# Editing a nanobody against flagellin

The target is flagellin from Alphaproteobacteria.

Target sequence: MTALLSRNPAAAYRRVEVDARIEAARGGELTRICLEEVVTALGQALLAIERNPGVAPREALARAHGIALWLGRSVDPANPLHEALVQFYGGLASLIRRNMVRAVPEEIAQVRCDFADLLEAAEAS

Starting nanobody, numbered sequentially along the chain: QVQLVETGGGLVQPGGSLRLSCTASGFISIIDKMHWVRQAPGKGLEWLSSILLLNGVTSYADSVKGRFTISRDNAKNTLYLQMNSLQPDDTAVYFCARARKLYDGSDKIYWGQGTQVTVSS

The predicted pose of the binder on its target:
């Protein structure tokens, strides 16, 4: 109840709503949310390059990098594809970090595509 | 530098069966699709079947649906094609392929060397 009585009630309400969505998410749902967020962040990175060529979009890439690292750490050890998924996420995280130093739009676009492919496959039944 | 090697081809009588294997060297990304494709003498490439490593979803060309079954063994890094009720017009070189979707909408395809299947009396 303390959060609902804060001096910023709208912000406190939104935090409770976001926390409820996270708690309601089950394994695959949380992964889907994270995959959607990393795809979005990489899209934002590409838009930032378009608006300011030659400048690495570090804020968007840092967000994407953090999500990619979390995805790699979150792979269920009992998953028969555990090693492959850890390598997949780790490889993409490394590419994102390299692009924080020197952005290559084509590489960022390919990383985004690879995450989107995983998201699409995870949504198919 | 993934290499694909097909085995299991040979001569078989009409109505017979063969199982082809495709062994990959190195790691294959879970988002890649694996394919079986064939080329009959003097003809173009014909796609037969696909499987996505991540979720195991398969698809088949109408010409082989019900007779051919694609499967995989992740522990052995091997793709299979079980071919039943073979007919003389199934005679072809059979290729294993790995495809990765690129951001421009095209695919990057890595081909095996192929294995010959001959269906004859």
């Amino acid at each position: 109840m303390t959060a609902l009585l804060s001096r910023n009630p709208a912000a406190a309400y939104r935090r409770v709503e976001v926390d409820a969505r996270i708690e309601a998410a089950r394994g695959g749902e949380l992964t889907r949310i994270c995959l959607e967020e990393v795809v979005t962040a990489l899209g934002q990175a590409l838009l930032a390059i378009e608006r300011n060529p030659g400048v690495a979009p570090r804020e968007a890439l840092a967000r994407a990098h953090g999500i990619a690292l979390w995805l790699g750490r979150s792979v269920d050890p009992a998953n028969p594809l555990h090693e492959a998924l850890v390598q997949f996420y780790g490889g993409l995280a490394s590419l994102i970090r390299r692009n924080m130093v020197r952005a290559v739009p084509e590489e960022i676009a390919q990383v985004r595509c690879d995450f989107a492919d995983l998201l699409e496959a995870a949504e198919a039944s | 530098q993934v290499q694909l090697v097909e085995t299991g081809g040979g001569l078989v009588q009409p109505g017979g069966s063969l199982r082809l294997s495709c062994t990959a060297s190195g790691f294959i990304s879970i988002i890649d699709k694996m394919h079986w494709v064939r080329q009959a003498p003097g003809k173009g490439l014909e796609w037969l079947s696909s499987i996505l490593l991540l979720n195991g979803v398969t698809s088949y060309a109408d010409s082989v649906k019900g007779r051919f079954t694609i499967s995989r063994d992740n522990a052995k890094n091997t793709l299979y094609l079980q071919m039943n009720s073979l007919q003389p017009d199934d005679t072809a070189v059979y290729f294993c392929a790995r495809a990765r979707k690129l951001y421009d909408g095209s695919d990057k395809i890595y081909w095996g060397q192929g294995t010959q299947v001959t269906v004859s009396s």

All structures and binding effects here are computed predictions, so experiments could tell a different story.

## 1. I31D/Y103M

The binder's Ile31, in CDR1, rests against target Phe88, Asp114, Asp117 and Leu118. Its CDR3 Tyr103 lies along target Glu106, Ala109 and Gln110, with a backbone hydrogen bond to Gln110.

This candidate is predicted to bind far worse, and no reliable pose emerges. Putting Asp beside two target aspartates probably causes repulsion, though either edit could be responsible.

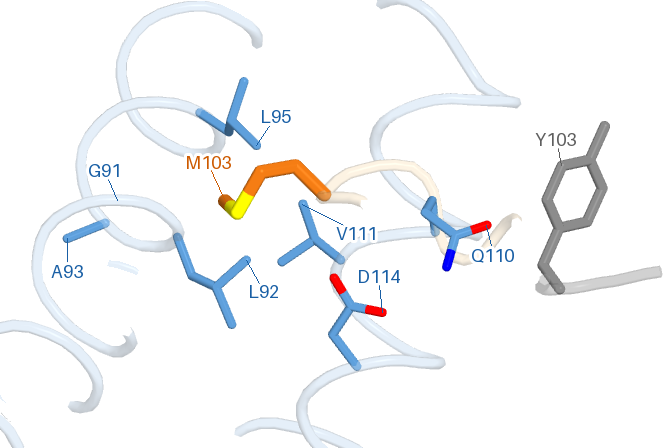
Y103M overlaid on the earlier pose near target Leu92, Gln110 and Asp114, with the old side chain gray, the new one orange and target residues blue. In every panel, a dashed line is a polar contact in that particular model; a bond that most other predictions lack is treated as absent in the text.

## 2. K101V

Binder Lys101, in CDR3, forms salt bridges with target Asp117 and Glu120, touches Cys113 and makes a backbone hydrogen bond to Gln110.

The edit is predicted to be severely damaging, leaving no dependable binding mode. Short, neutral valine cannot replace those salt bridges, which is the likely cause.

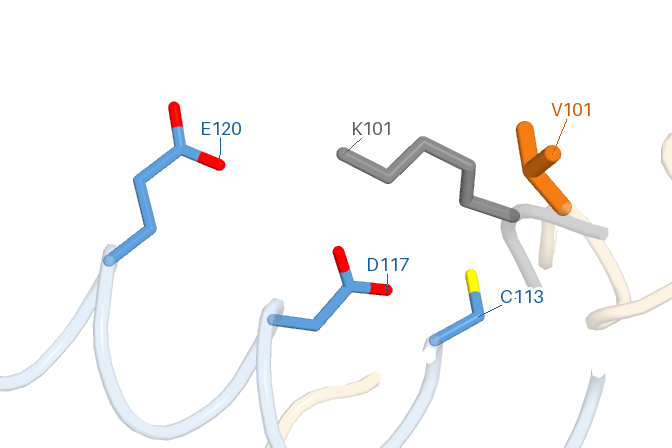
K101V superimposed on the earlier pose, beside target Cys113, Asp117 and Glu120.

## 3. I30V

In CDR1, Ile30 sits on a hydrophobic target patch formed by Ala84, Leu85 and Phe88.

The modelled interface improves, and this candidate becomes the running best. Val30 touches the same residues with one carbon less. It may fit more comfortably, but the contacts alone do not explain the gain.

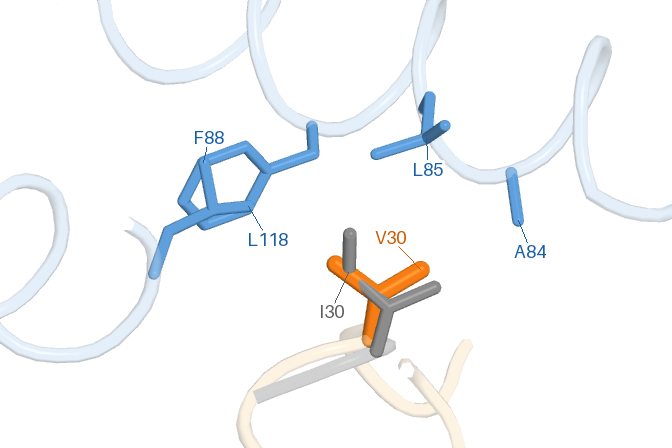
I30V with target Ala84, Leu85, Phe88 and Leu118.

## 4. L54V

The binder's Leu54, in CDR2, leans on target Leu118 and Ala121.

With valine, the nanobody is predicted to bind better, so the edit is kept. Val54 retains only Leu118, while framework Asn74 now meets target Leu81. A shorter side chain may let the binder settle a little differently.

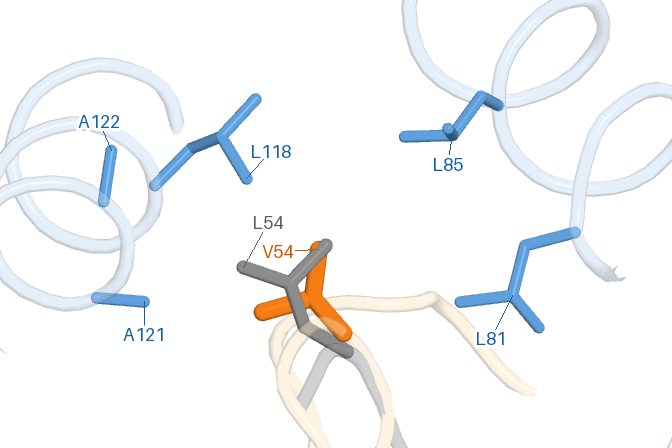
L54V among target Leu81, Leu85, Leu118 and Ala121.

## 5. K33R

Lys33, in CDR1, has no lasting contact with the target.

Arginine is predicted to be harmless but no real help, and the running best keeps lysine. Arg33 finds no steady partner either, which fits the unchanged result.

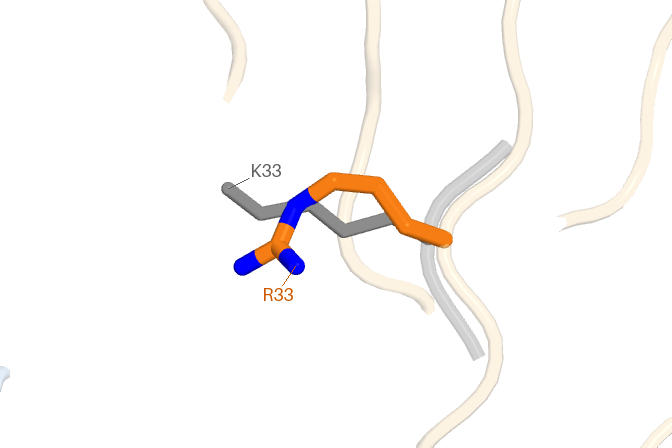
K33R, with no target residue near enough to draw.

## 6. I31V/L102N

Binder Ile31 contacts target Phe88, Asp114, Asp117 and Leu118, whereas CDR3 Leu102 only grazes Gln110 and Cys113.

The modelled interface deteriorates sharply, and both edits are dropped. Val31 loses Asp114, and Asn102 stays at the margin. The cost could come from looser packing at 31 or from a polar residue unsettling CDR3; this candidate cannot separate them.

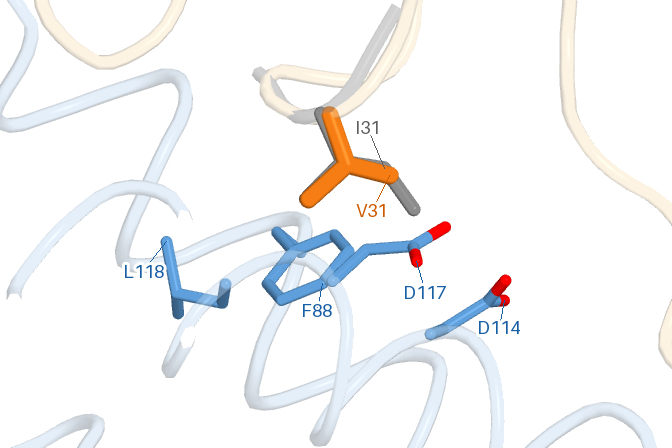
I31V against target Phe88, Asp114, Asp117 and Leu118.

## 7. K33R/L52F

Binder Lys33 still lacks a partner, and CDR2 Leu52 now only brushes target Ala121.

The pair is predicted to be advantageous and joins the running best. Arg33 forms salt bridges with target Asp117 and Glu120, and Phe52 covers Asp117 and Ala121. Binder Asn55 gains packing against Ala121, while binder Phe27 and Val54 let go of Gln87 and Leu118, respectively. Since K33R alone made no difference, the larger ring probably helps, either directly or by positioning the arginine.

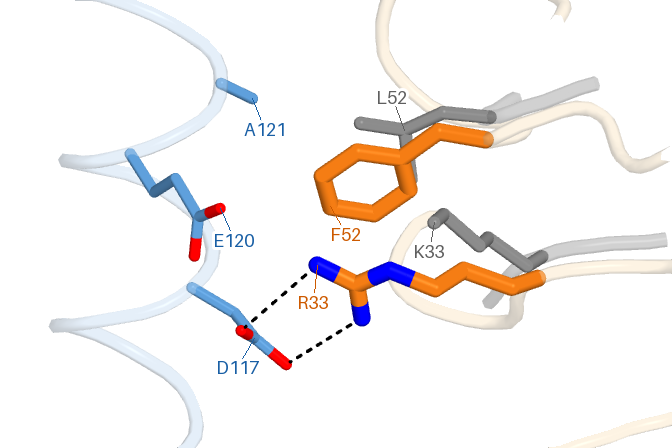
L52F and K33R facing target Asp117, Glu120 and Ala121.

## 8. V30F

At this stage, binder Val30 touches target Ala84 and Phe88.

Phenylalanine is predicted to be very harmful, so valine stays. Phe30 adds target Leu85, binder Val57 reaches Ala124 and Ser125, and binder Phe52 trades Asp117 for Glu120. The added contacts do not account for the loss, but a bulky ring may push the binder out of its preferred position.

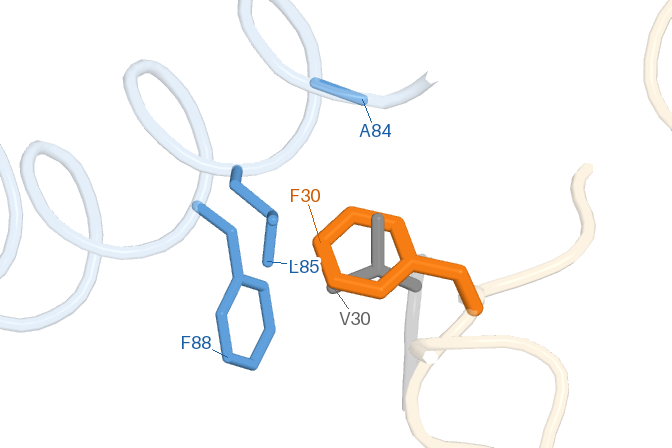
V30F beside target Ala84, Leu85 and Phe88.

## 9. K101H

The binder's Lys101 still pairs with target Asp117 and Glu120 and contacts Gln110 and Cys113.

This candidate is predicted to bind much worse and is set aside. It cannot be placed on the target with confidence. Histidine is shorter and mostly uncharged at neutral pH, so it probably shares valine's inability to serve the acidic pair.

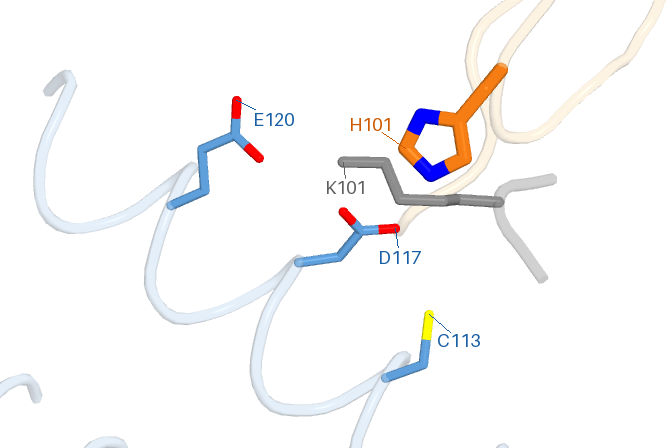
K101H overlaid on the earlier pose, with target Cys113, Asp117 and Glu120.

## 10. I31V/N55S/K101R

Binder Ile31 occupies its site between target Phe88 and Asp114, CDR2 Asn55 hydrogen-bonds to the backbone of target Ala121, and binder Lys101 bridges to Asp117 and Glu120.

Together the edits are predicted to be tolerated, without a gain, and none is carried forward. Val31 loses Asp114, and Ser55 touches Ala121 without the hydrogen bond. Arg101 preserves both salt bridges, suggesting that length and positive charge are what matter there. New contacts from binder Phe52 to Glu120 and Val54 to Ala121 may offset the losses.

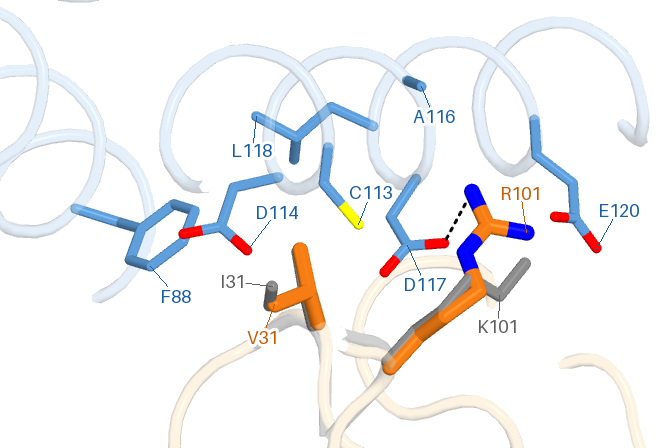
K101R and I31V near target Phe88, Asp114, Asp117 and Glu120.

## 11. Y103R

Binder Tyr103 lies across Glu106, Ala109 and Gln110 on a target helix.

The swap is predicted to be highly damaging and is discarded. No trustworthy pose remains, even though Glu106 offers an opposite charge. This surface may need a flat ring more than a flexible, charged chain.

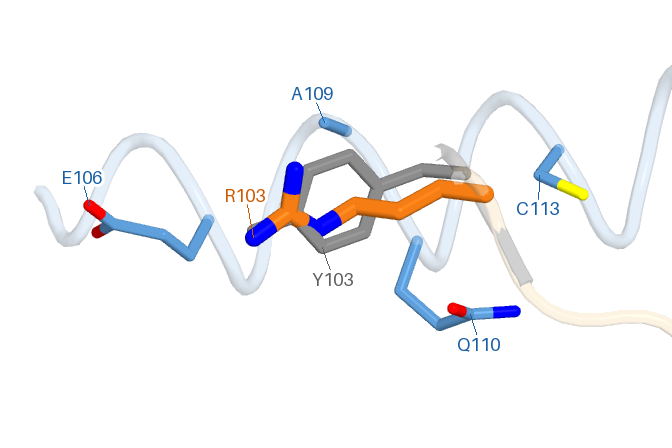
Y103R with target Glu106, Ala109, Gln110 and Cys113.

## 12. L53V/G56S/K108D

In CDR2, Leu53 skims target Leu81. Neither Gly56 in that loop nor Lys108 in CDR3 makes steady contact.

The modelled interface improves, and all three edits enter the running best. The new residues are no more engaged than the old ones, but contacts shift elsewhere. Binder Val54 gains target Leu85 and Leu118, and Phe52 moves from Asp117 to Glu120. Binder Arg100 loses its salt bridge to Asp114, and Lys101 leaves Cys113. The benefit looks indirect, perhaps through loop shape, and cannot be assigned to one edit.

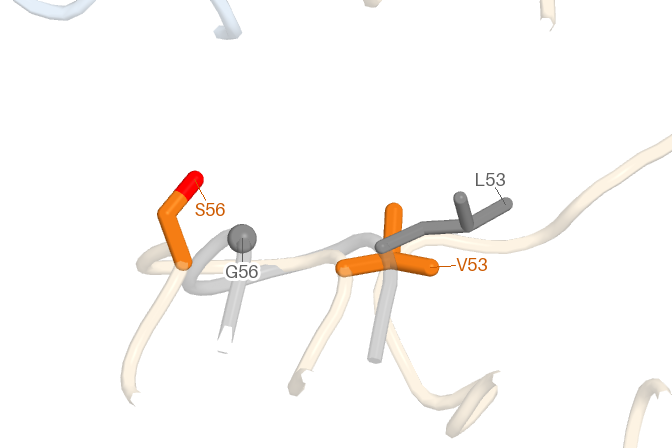
L53V and G56S, with no target residue close enough to show.

## 13. Y103L

The binder's Tyr103 still spans target Glu106, Ala109 and Gln110, keeping its backbone hydrogen bond.

Predicted binding is far worse with leucine, so tyrosine remains. Leu103 holds Ala109 and Gln110 but loses Glu106 and the hydrogen bond. Binder Lys101 also loses its bond to Gln110 and its packing against Asp117, suggesting that the ring braces this stretch of CDR3.

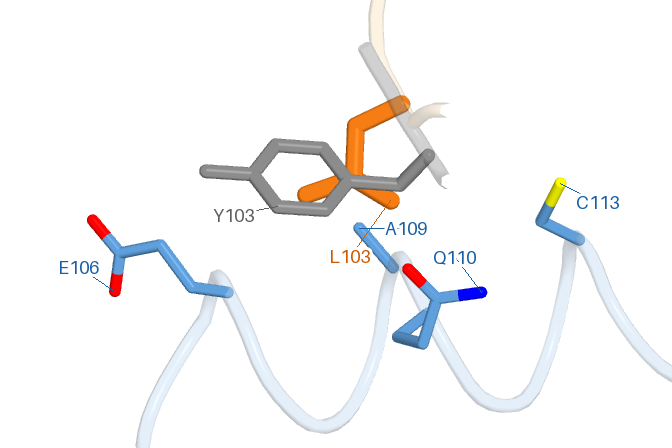
Y103L alongside target Glu106, Ala109, Gln110 and Cys113.

## 14. I31K/V57Y/K101L

Binder Ile31 nestles against target Phe88, Leu118 and the nearby aspartates, and CDR2 Val57 touches Ala124 and Ser125. Binder Lys101 contacts Gln110 and Asp117 and forms a salt bridge with Glu120.

The combination is predicted to be strongly harmful and is not kept. With no credible pose, blame is uncertain, but it plausibly buries a charge at 31 while removing a useful one at 101.

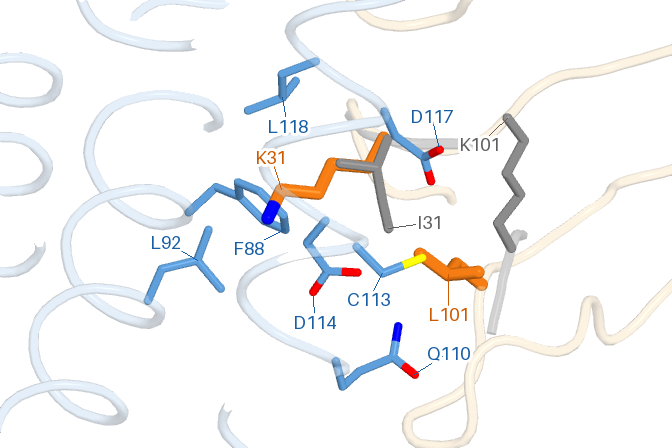
K101L and I31K laid onto the earlier pose, near target Phe88, Gln110, Asp117 and Leu118.

## 15. Y103V

This edit replaces the binder ring that covers target Glu106, Ala109 and Gln110.

The modelled interface deteriorates, leaving the running best unchanged. Val103 shows the same losses as leucine, including those at Lys101, and binder Ile31 also parts from Asp114. The missing ring is again the likely cause, though the contacts do not explain why valine costs less than leucine.

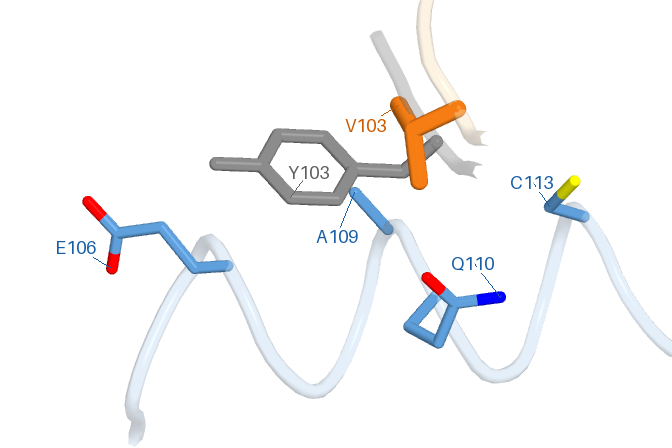
Y103V next to target Glu106, Ala109, Gln110 and Cys113.

## 16. I31E

Binder Ile31 sits where hydrophobic Phe88 and Leu118 meet acidic Asp114 and Asp117 on the target.

The glutamate candidate is predicted to bind far worse and is rejected. It has no convincing pose, probably because a carboxylate both suits the hydrophobic residues poorly and repels the acidic ones.

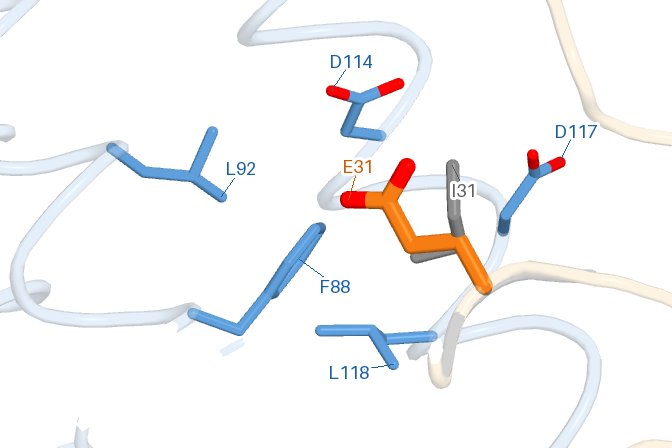
I31E superimposed on the earlier pose, with target Phe88, Asp114, Asp117 and Leu118.

## What the target wants from a binder

The best design overall is candidate 12, carrying I30V/K33R/L52F/L53V/L54V/G56S/K108D. It is predicted to bind far better than the start, with a confidently modelled interface.

Final sequence: QVQLVETGGGLVQPGGSLRLSCTASGFISVIDRMHWVRQAPGKGLEWLSSIFVVNSVTSYADSVKGRFTISRDNAKNTLYLQMNSLQPDDTAVYFCARARKLYDGSDDIYWGQGTQVTVSS

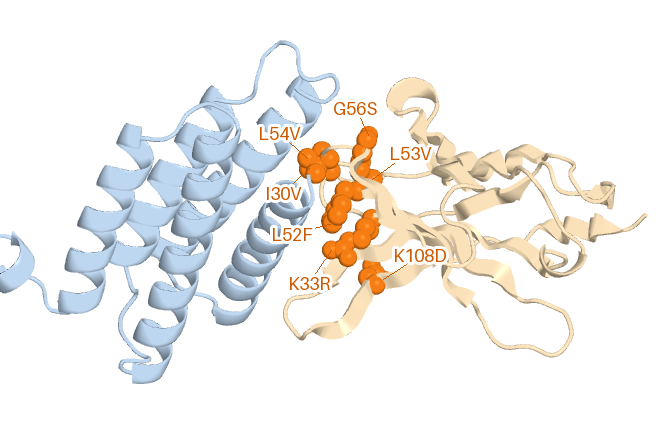
The final complex, with the target pale blue, the binder pale orange and side chains that differ from the start as orange spheres.

The predictions favor compact hydrophobic residues against target Ala84, Leu85, Phe88 and Leu118: valine at binder positions 30 and 54, and isoleucine at 31. Valine at 31 is tolerated in one combination but is never tested alone.

Around target Asp117 and Glu120, they favor a long, positive side chain at binder position 101, plus Arg33 together with Phe52. Tyrosine at 103 outperforms every replacement tried against the Glu106 to Gln110 surface. Binder Asn55, Val57 and Asn74 add contacts at the edges.

The changes to avoid, by these predictions, are a bulky ring at 30, a charge at 31 (most clearly a negative one), a neutral residue at 101 and loss of the tyrosine at 103.